# Mutating a nanobody against DnaJ homolog subfamily C member 13

The starting design was a 114-residue nanobody modelled against DnaJ homolog subfamily C member 13 from Culex pipiens, possibly a single domain of that protein. All structures and binding effects described here were computed, and none was measured in an experiment.

Target sequence: MASATAASAASGARENVDLECFLVTKHSWKGKYKRIFSIGSTGVSTYNLDKFDLTNRWQYNEVVSVLPNKSGNTAYEFVLNLRKDKKVDTIKLSSEYRSEILTSLLKYYKEFSDKPKHITVRTGSA

Starting nanobody: QVQLVESGGGLVQAEGSLRLSCLVSGDTFSRSFVGWYRQAPGKQREFVARIVLDEYTKYADSVRGRFTISKDNSKKTLYLQMGSLQPEDTAVYYCRLGQSASYWGQGTQVTVSS

The predicted pose of the binder on its target:
Amino acid sequence: MASATAASAASGARENVDLECFLVTKHSWKGKYKRIFSIGSTGVSTYNLDKFDLTNRWQYNEVVSVLPNKSGNTAYEFVLNLRKDKKVDTIKLSSEYRSEILTSLLKYYKEFSDKPKHITVRTGSA
Amino acid sequence: QVQLVESGGGLVQAEGSLRLSCLVSGDTFSRSFVGWYRQAPGKQREFVARIVLDEYTKYADSVRGRFTISKDNSKKTLYLQMGSLQPEDTAVYYCRLGQSASYWGQGTQVTVSS
Repeated sequence: MASATAASAASGARENVDLECFLVTKHSWKGKYKRIFSIGSTGVSTYNLDKFDLTNRWQYNEVVSVLPNKSGNTAYEFVLNLRKDKKVDTIKLSSEYRSEILTSLLKYYKEFSDKPKHITVRTGSA
Repeated sequence: QVQLVESGGGLVQAEGSLRLSCLVSGDTFSRSFVGWYRQAPGKQREFVARIVLDEYTKYADSVRGRFTISKDNSKKTLYLQMGSLQPEDTAVYYCRLGQSASYWGQGTQVTVSS
């Protein structure tokens, strides 16, 4: 019940507010899926385009690295490496907004992470 | 930090039209989930319309075909064009930024007389 805590702000410590969204393609062994990639106040999220249902969410302290793929045919691709409960997952995404995504992720990570870990975010110098 | 201010509400006769505006402070407006909710007296707040990335929209079934959500990124303003208004559309309309937890405005009253 987000409206009960404040007119203009989330509860802060526990709730994620989606701040900046981008269209991405998620690449998996089953196929390629369009998603909304959201950078928020506590971490990152992905949503489907159909009903805007949440498909994945990770807190900033679960993000290990976000790295562009620099190979020729992968110019729009980037890899999100995640750790949750000692499990490491790799998510491959692509977007024409790759540079903006990486820049915004670094901006909001620095702004909202209380105790930033050694996250590696490389922005699109190619 | 983020503030949302709704305007454009008022009293309108059934079958009339009204355009609501929501001014969003801050620099995240253009790429955020932004939308409208409403709350009639004695009822729970309900979803009306949402837009993300300027093109991906969703409407509640009760307003589909009658209401249109749009935005102007240069003015950081979200709009709701309401047509064919009925008394059951009477409510306080709230602007929302975010999909899960969110920022809310204070609301603007829309009253549709029969």

Numbering runs sequentially along each chain, not by an antibody scheme. All three complementarity-determining regions (CDRs) met a surface of strands and loops. In CDR1, R31 lay against target E20, F22 and Y97 and formed a main-chain hydrogen bond with target C21, while F33 covered target D18, C21, I36, Y47 and F52. In CDR2, R50, V52, L53 and Y56 spread across the region from target C21 and L23 to target F52. CDR3 ran along the target's E15–D18 loop. This design was the first baseline.

## 1. V52→F

The CDR2 mutation V52→F greatly reduced predicted binding. Valine had rested against target C21, I36 and F52. The new ring kept these partners and added target F22, but neighbouring binder L53 lost its contacts with target C21, F22 and L23. The extra bulk probably crowded the loop.

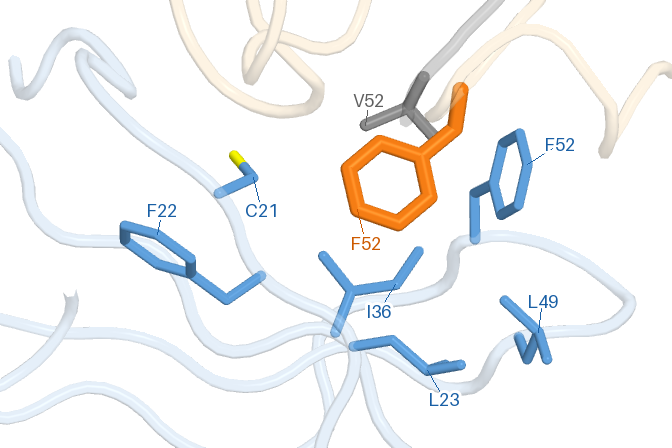
V52→F, with the old side chain in gray, the new one in orange, and target residues including C21, F22, I36 and F52 in blue. Here and below, any dashes link polar atoms that lie close in one sampled model; some don't hold up in repeat predictions, and the text doesn't count them.

## 2. F33→K

With F33→K in CDR1, predicted affinity fell sharply. The phenylalanine had covered a largely hydrophobic patch, and the mutant could not be placed reliably on the target. A flexible, charged lysine was presumably a poor substitute for a flat, nonpolar ring.

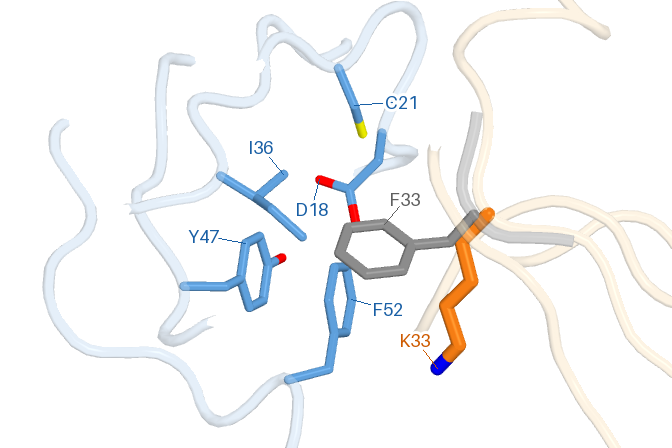
F33→K beside target D18, C21, I36, Y47 and F52.

## 3. D27→A and R31→S

The CDR1 double mutant carrying D27→A and R31→S was a far poorer predicted binder, with no dependable pose. Binder D27 had made no consistent contact, whereas R31 had reached target E20, F22 and Y97. Shortening the arginine was the likelier cause, although neither mutation was tested alone.

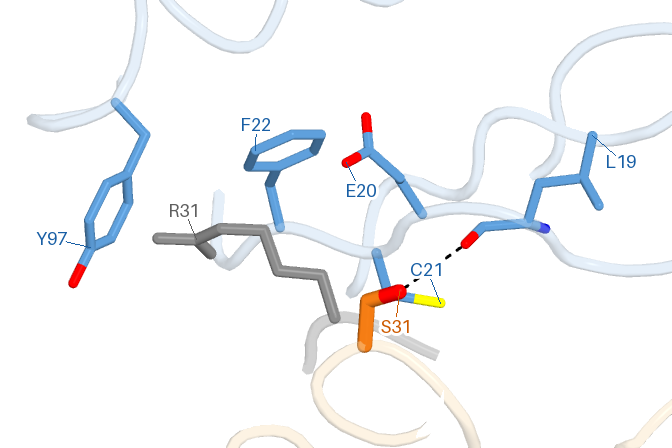
R31→S with target L19, E20, C21, F22 and Y97.

## 4. T57→V

Predicted binding was essentially unchanged by T57→V in CDR2. Both of these similarly shaped side chains only grazed target F52, which may be why the hydroxyl mattered little. Binder Y56 lost its contact with target L23 at no evident cost. The mutation was not kept.

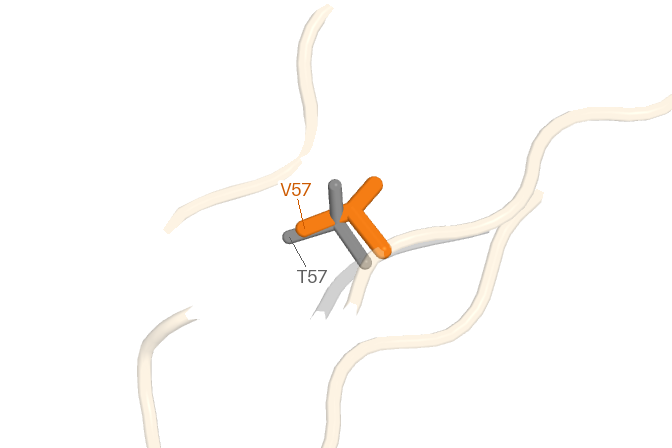
T57→V, with no target residue near enough to be drawn.

## 5. F33→N

The F33→N mutant was predicted to bind much more weakly, and its position on the target was uncertain. Asparagine is small, polar and uncharged, so the earlier result with lysine probably reflected lost hydrophobic packing and not charge alone.

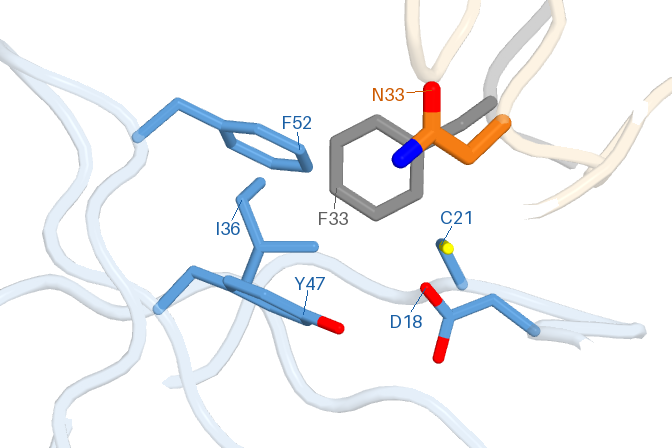
F33→N among target D18, C21, I36, Y47 and F52.

## 6. F33→L

F33→L reduced predicted binding, though less severely than lysine or asparagine had. Leucine merely brushed target D18 and C21 and did not reach I36, Y47 or F52. Binder T28 and R50 gained hydrogen bonds to the target backbone, while Q99 lost one. Hydrophobicity seemed to help, but covering the patch apparently required the broader ring.

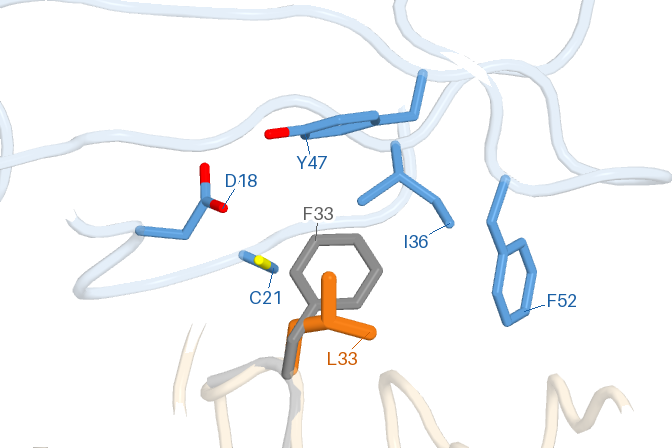
F33→L facing target D18, C21, I36, Y47 and F52.

## 7. A101→T

Predicted affinity fell with A101→T in CDR3. Alanine had touched target E15 and shared a main-chain hydrogen bond with target N16. Threonine retained both interactions and added packing and another hydrogen bond with N16, so the contacts did not explain the decline. The starting design remained the baseline.

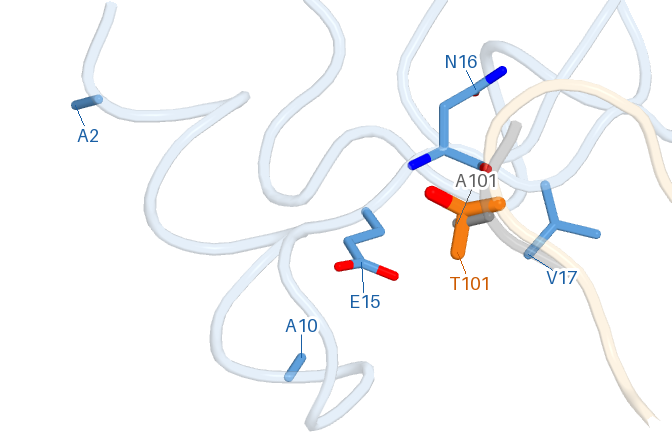
A101→T near target E15, N16 and V17.

## 8. K58→L and Q99→L

Together, K58→L in CDR2 and Q99→L in CDR3 improved predicted binding. Lysine had only skimmed target K51 and F52, whereas L58 packed against both. Binder L99 kept the contact with target Y47 but gave up hydrogen bonds to target D18 and F52. Binder V52 also lost touch with target I36, and binder S100 lost its hydrogen bond to target R57.

Nonpolar packing beside the target's aromatic rings may have outweighed these losses, but the gain could not be assigned to either leucine. Both entered the baseline.

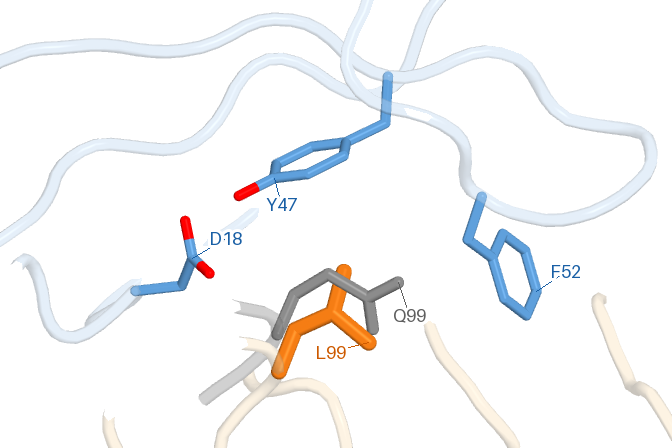
Q99→L with target D18, Y47 and F52.

## 9. S32→A

The CDR1 mutant S32→A was predicted to bind more tightly and became the baseline. Serine had formed a hydrogen bond to the backbone of target L19, while alanine made no lasting contact. The contacts therefore did not account for the gain. Possibly the bond had not repaid the cost of stripping water from the hydroxyl.

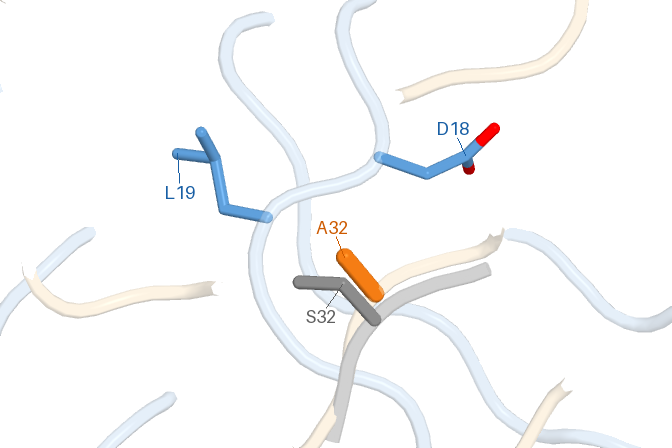
S32→A next to target D18 and L19.

## 10. T28→F

T28→F in CDR1 left predicted binding about the same. Phenylalanine preserved the contact with target L19 and also reached Y108 in a target helix. The added contact brought no clear benefit, and the baseline kept threonine.

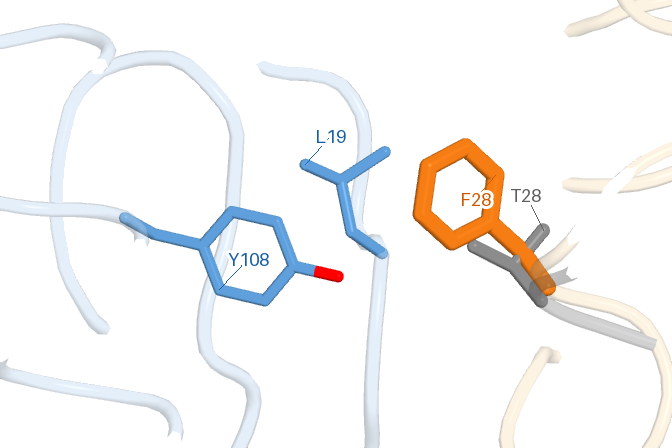
T28→F alongside target L19 and Y108.

## 11. F33→K

Repeated on the updated baseline, F33→K again gave a far poorer predicted binder. No reliable pose was found without the ring that had spanned target C21, I36, Y47 and F52. The mutations accepted in the meantime evidently could not compensate.

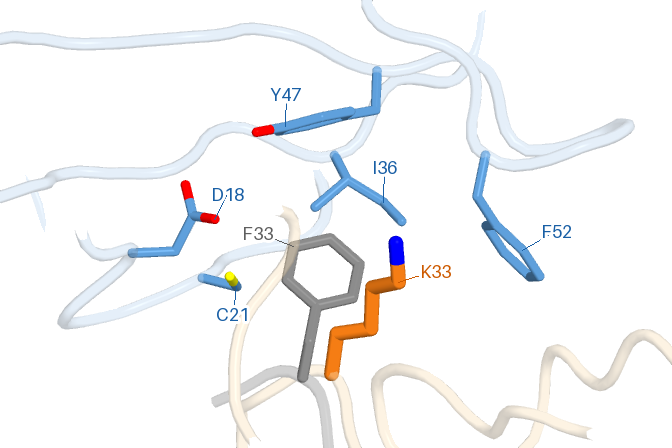
F33→K shown with target D18, C21, I36, Y47 and F52.

## 12. V52→M

Predicted affinity fell steeply with V52→M in CDR2. Methionine kept valine's contacts with target C21 and F52 and extended to I36, but binder L58 came away from target F52. Like phenylalanine, it gained a partner while a nearby binder residue lost packing, which suggested that the site had room only for a compact side chain.

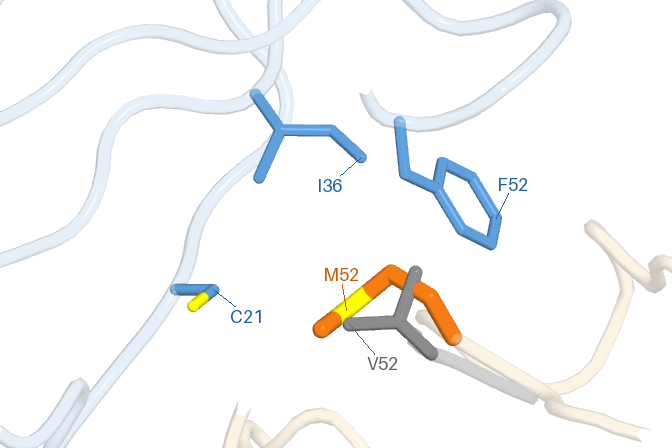
V52→M against target C21, I36 and F52.

## 13. S102→G

S102→G in CDR3 produced a better predicted binder and was carried forward. The serine's backbone had formed a hydrogen bond with target S8, whereas glycine made only glancing contact with target V17. Binder S100 also lost a hydrogen bond that it had by then formed to the backbone of target N16. Glycine's flexibility may have relieved strain in the loop, though the contacts themselves offered no explanation.

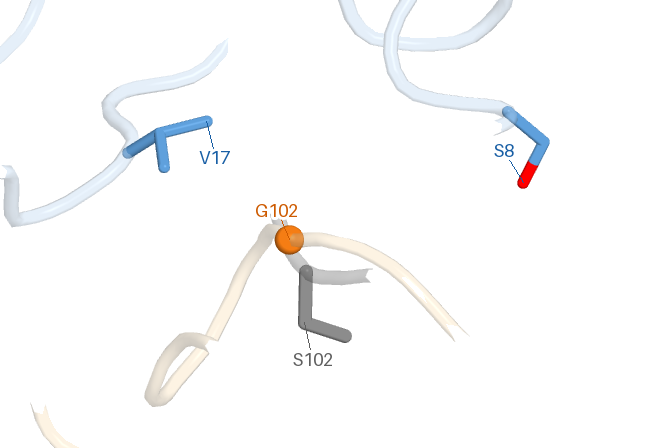
S102→G with target S8 and V17.

## 14. L53→F

The CDR2 mutant L53→F was predicted to bind more weakly. Leucine had lain along target strand residues C21, F22 and L23, and phenylalanine added I36. However, target C21 lost both a hydrogen bond from binder R31 and its packing with binder V52. The larger ring probably disturbed the fit around this cysteine.

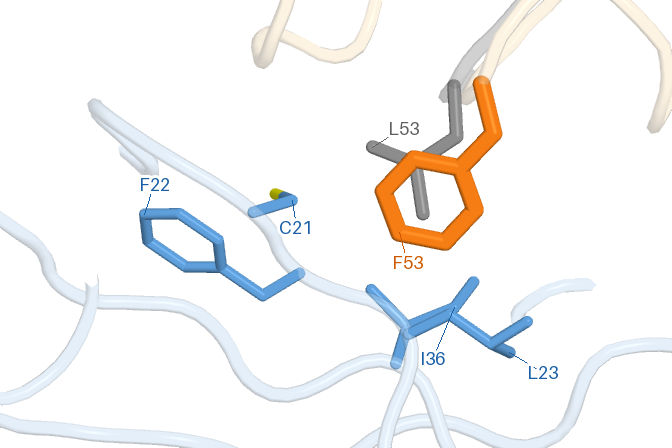
L53→F beside target C21, F22, L23 and I36.

## 15. R31→Y and A101→Y

Combining R31→Y in CDR1 with A101→Y in CDR3 strongly reduced predicted binding. Binder Y31 kept the contact with target E20 and the main-chain pairing with C21, but lost F22, Y97 and a second hydrogen bond to the C21 backbone. Binder Y101 touched only target E15, as alanine had in this baseline. The losses pointed to position 31, without ruling out a cost at position 101.

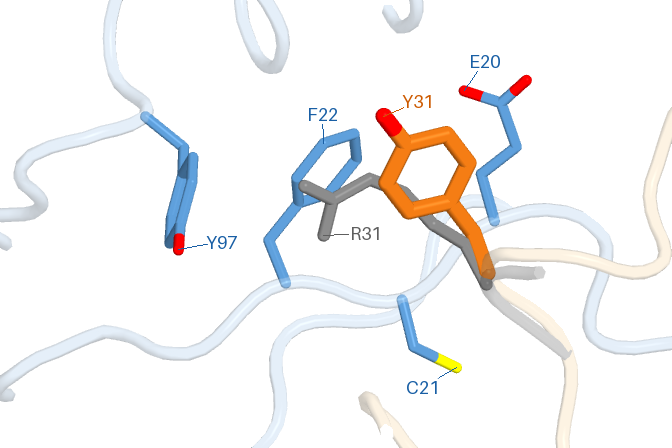
R31→Y near target E20, C21, F22 and Y97.

## 16. Y56→D

Y56→D in CDR2 made the nanobody a much poorer predicted binder. Tyrosine had bridged target L23, L49 and F52, and the mutant had no well-defined placement. A short, charged aspartate was probably unable to cover these nonpolar side chains and costly to bury among them.

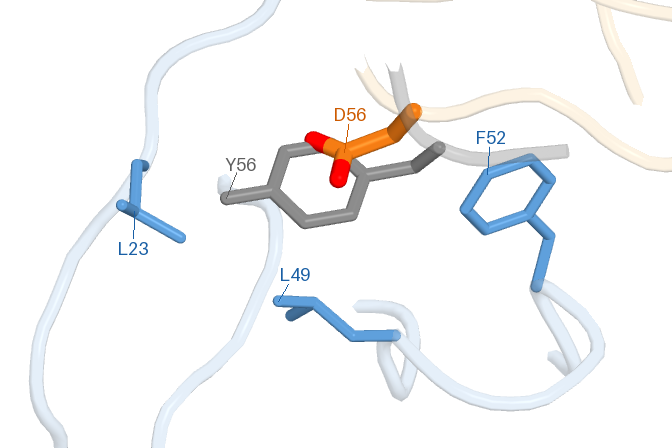
Y56→D with target L23, L49 and F52.

## 17. R31→M and R50→F

With R31→M in CDR1 and R50→F in CDR2, predicted affinity fell far below the baseline. Binder R31 had both packed along the target strand and bonded to it, and R50 had leaned on target F52. The mutant yielded no trustworthy pose. Methionine cannot reproduce arginine's side-chain hydrogen bonding, but either mutation could have been responsible, and neither was kept.

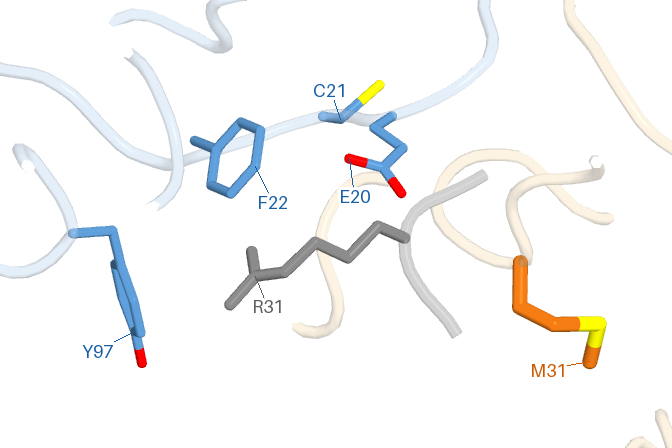
R31→M, laid onto the earlier design's pose, with target E20, C21, F22 and Y97.

## The final design

The best design overall carried S32→A, K58→L, Q99→L and S102→G. It was predicted to bind far more tightly than the starting nanobody, and its interface was modelled with confidence.

Final nanobody: QVQLVESGGGLVQAEGSLRLSCLVSGDTFSRAFVGWYRQAPGKQREFVARIVLDEYTLYADSVRGRFTISKDNSKKTLYLQMGSLQPEDTAVYYCRLGLSAGYWGQGTQVTVSS

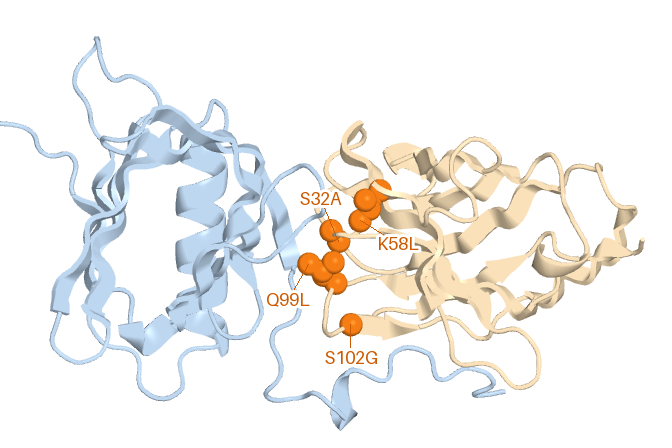
The final complex, with the target in pale blue, the binder in pale orange, and side chains that differ from the start as orange spheres.

## What the predictions favored

The predictions favored close nonpolar coverage of target C21, L23, I36, Y47 and F52. On the binder, that meant aromatic rings at F33 and Y56, a compact valine at 52 and a leucine at 53. R31 supplied packing and hydrogen bonds along the target strand, and every mutant lacking it was a far poorer predicted binder, although each carried a second mutation. Around this core, the models preferred the pair of leucines at 58 and 99 and small residues at 32, 101 and 102, while tolerating the mutations tried at 28 and 57.

The predictions argued against polar or smaller replacements for F33, aspartate at 56, and extra bulk at 52, 53 or 101. Added contacts were a poor guide on their own: larger side chains often gained them at a neighbour's expense, and every improvement in predicted binding came with the loss of hydrogen bonding.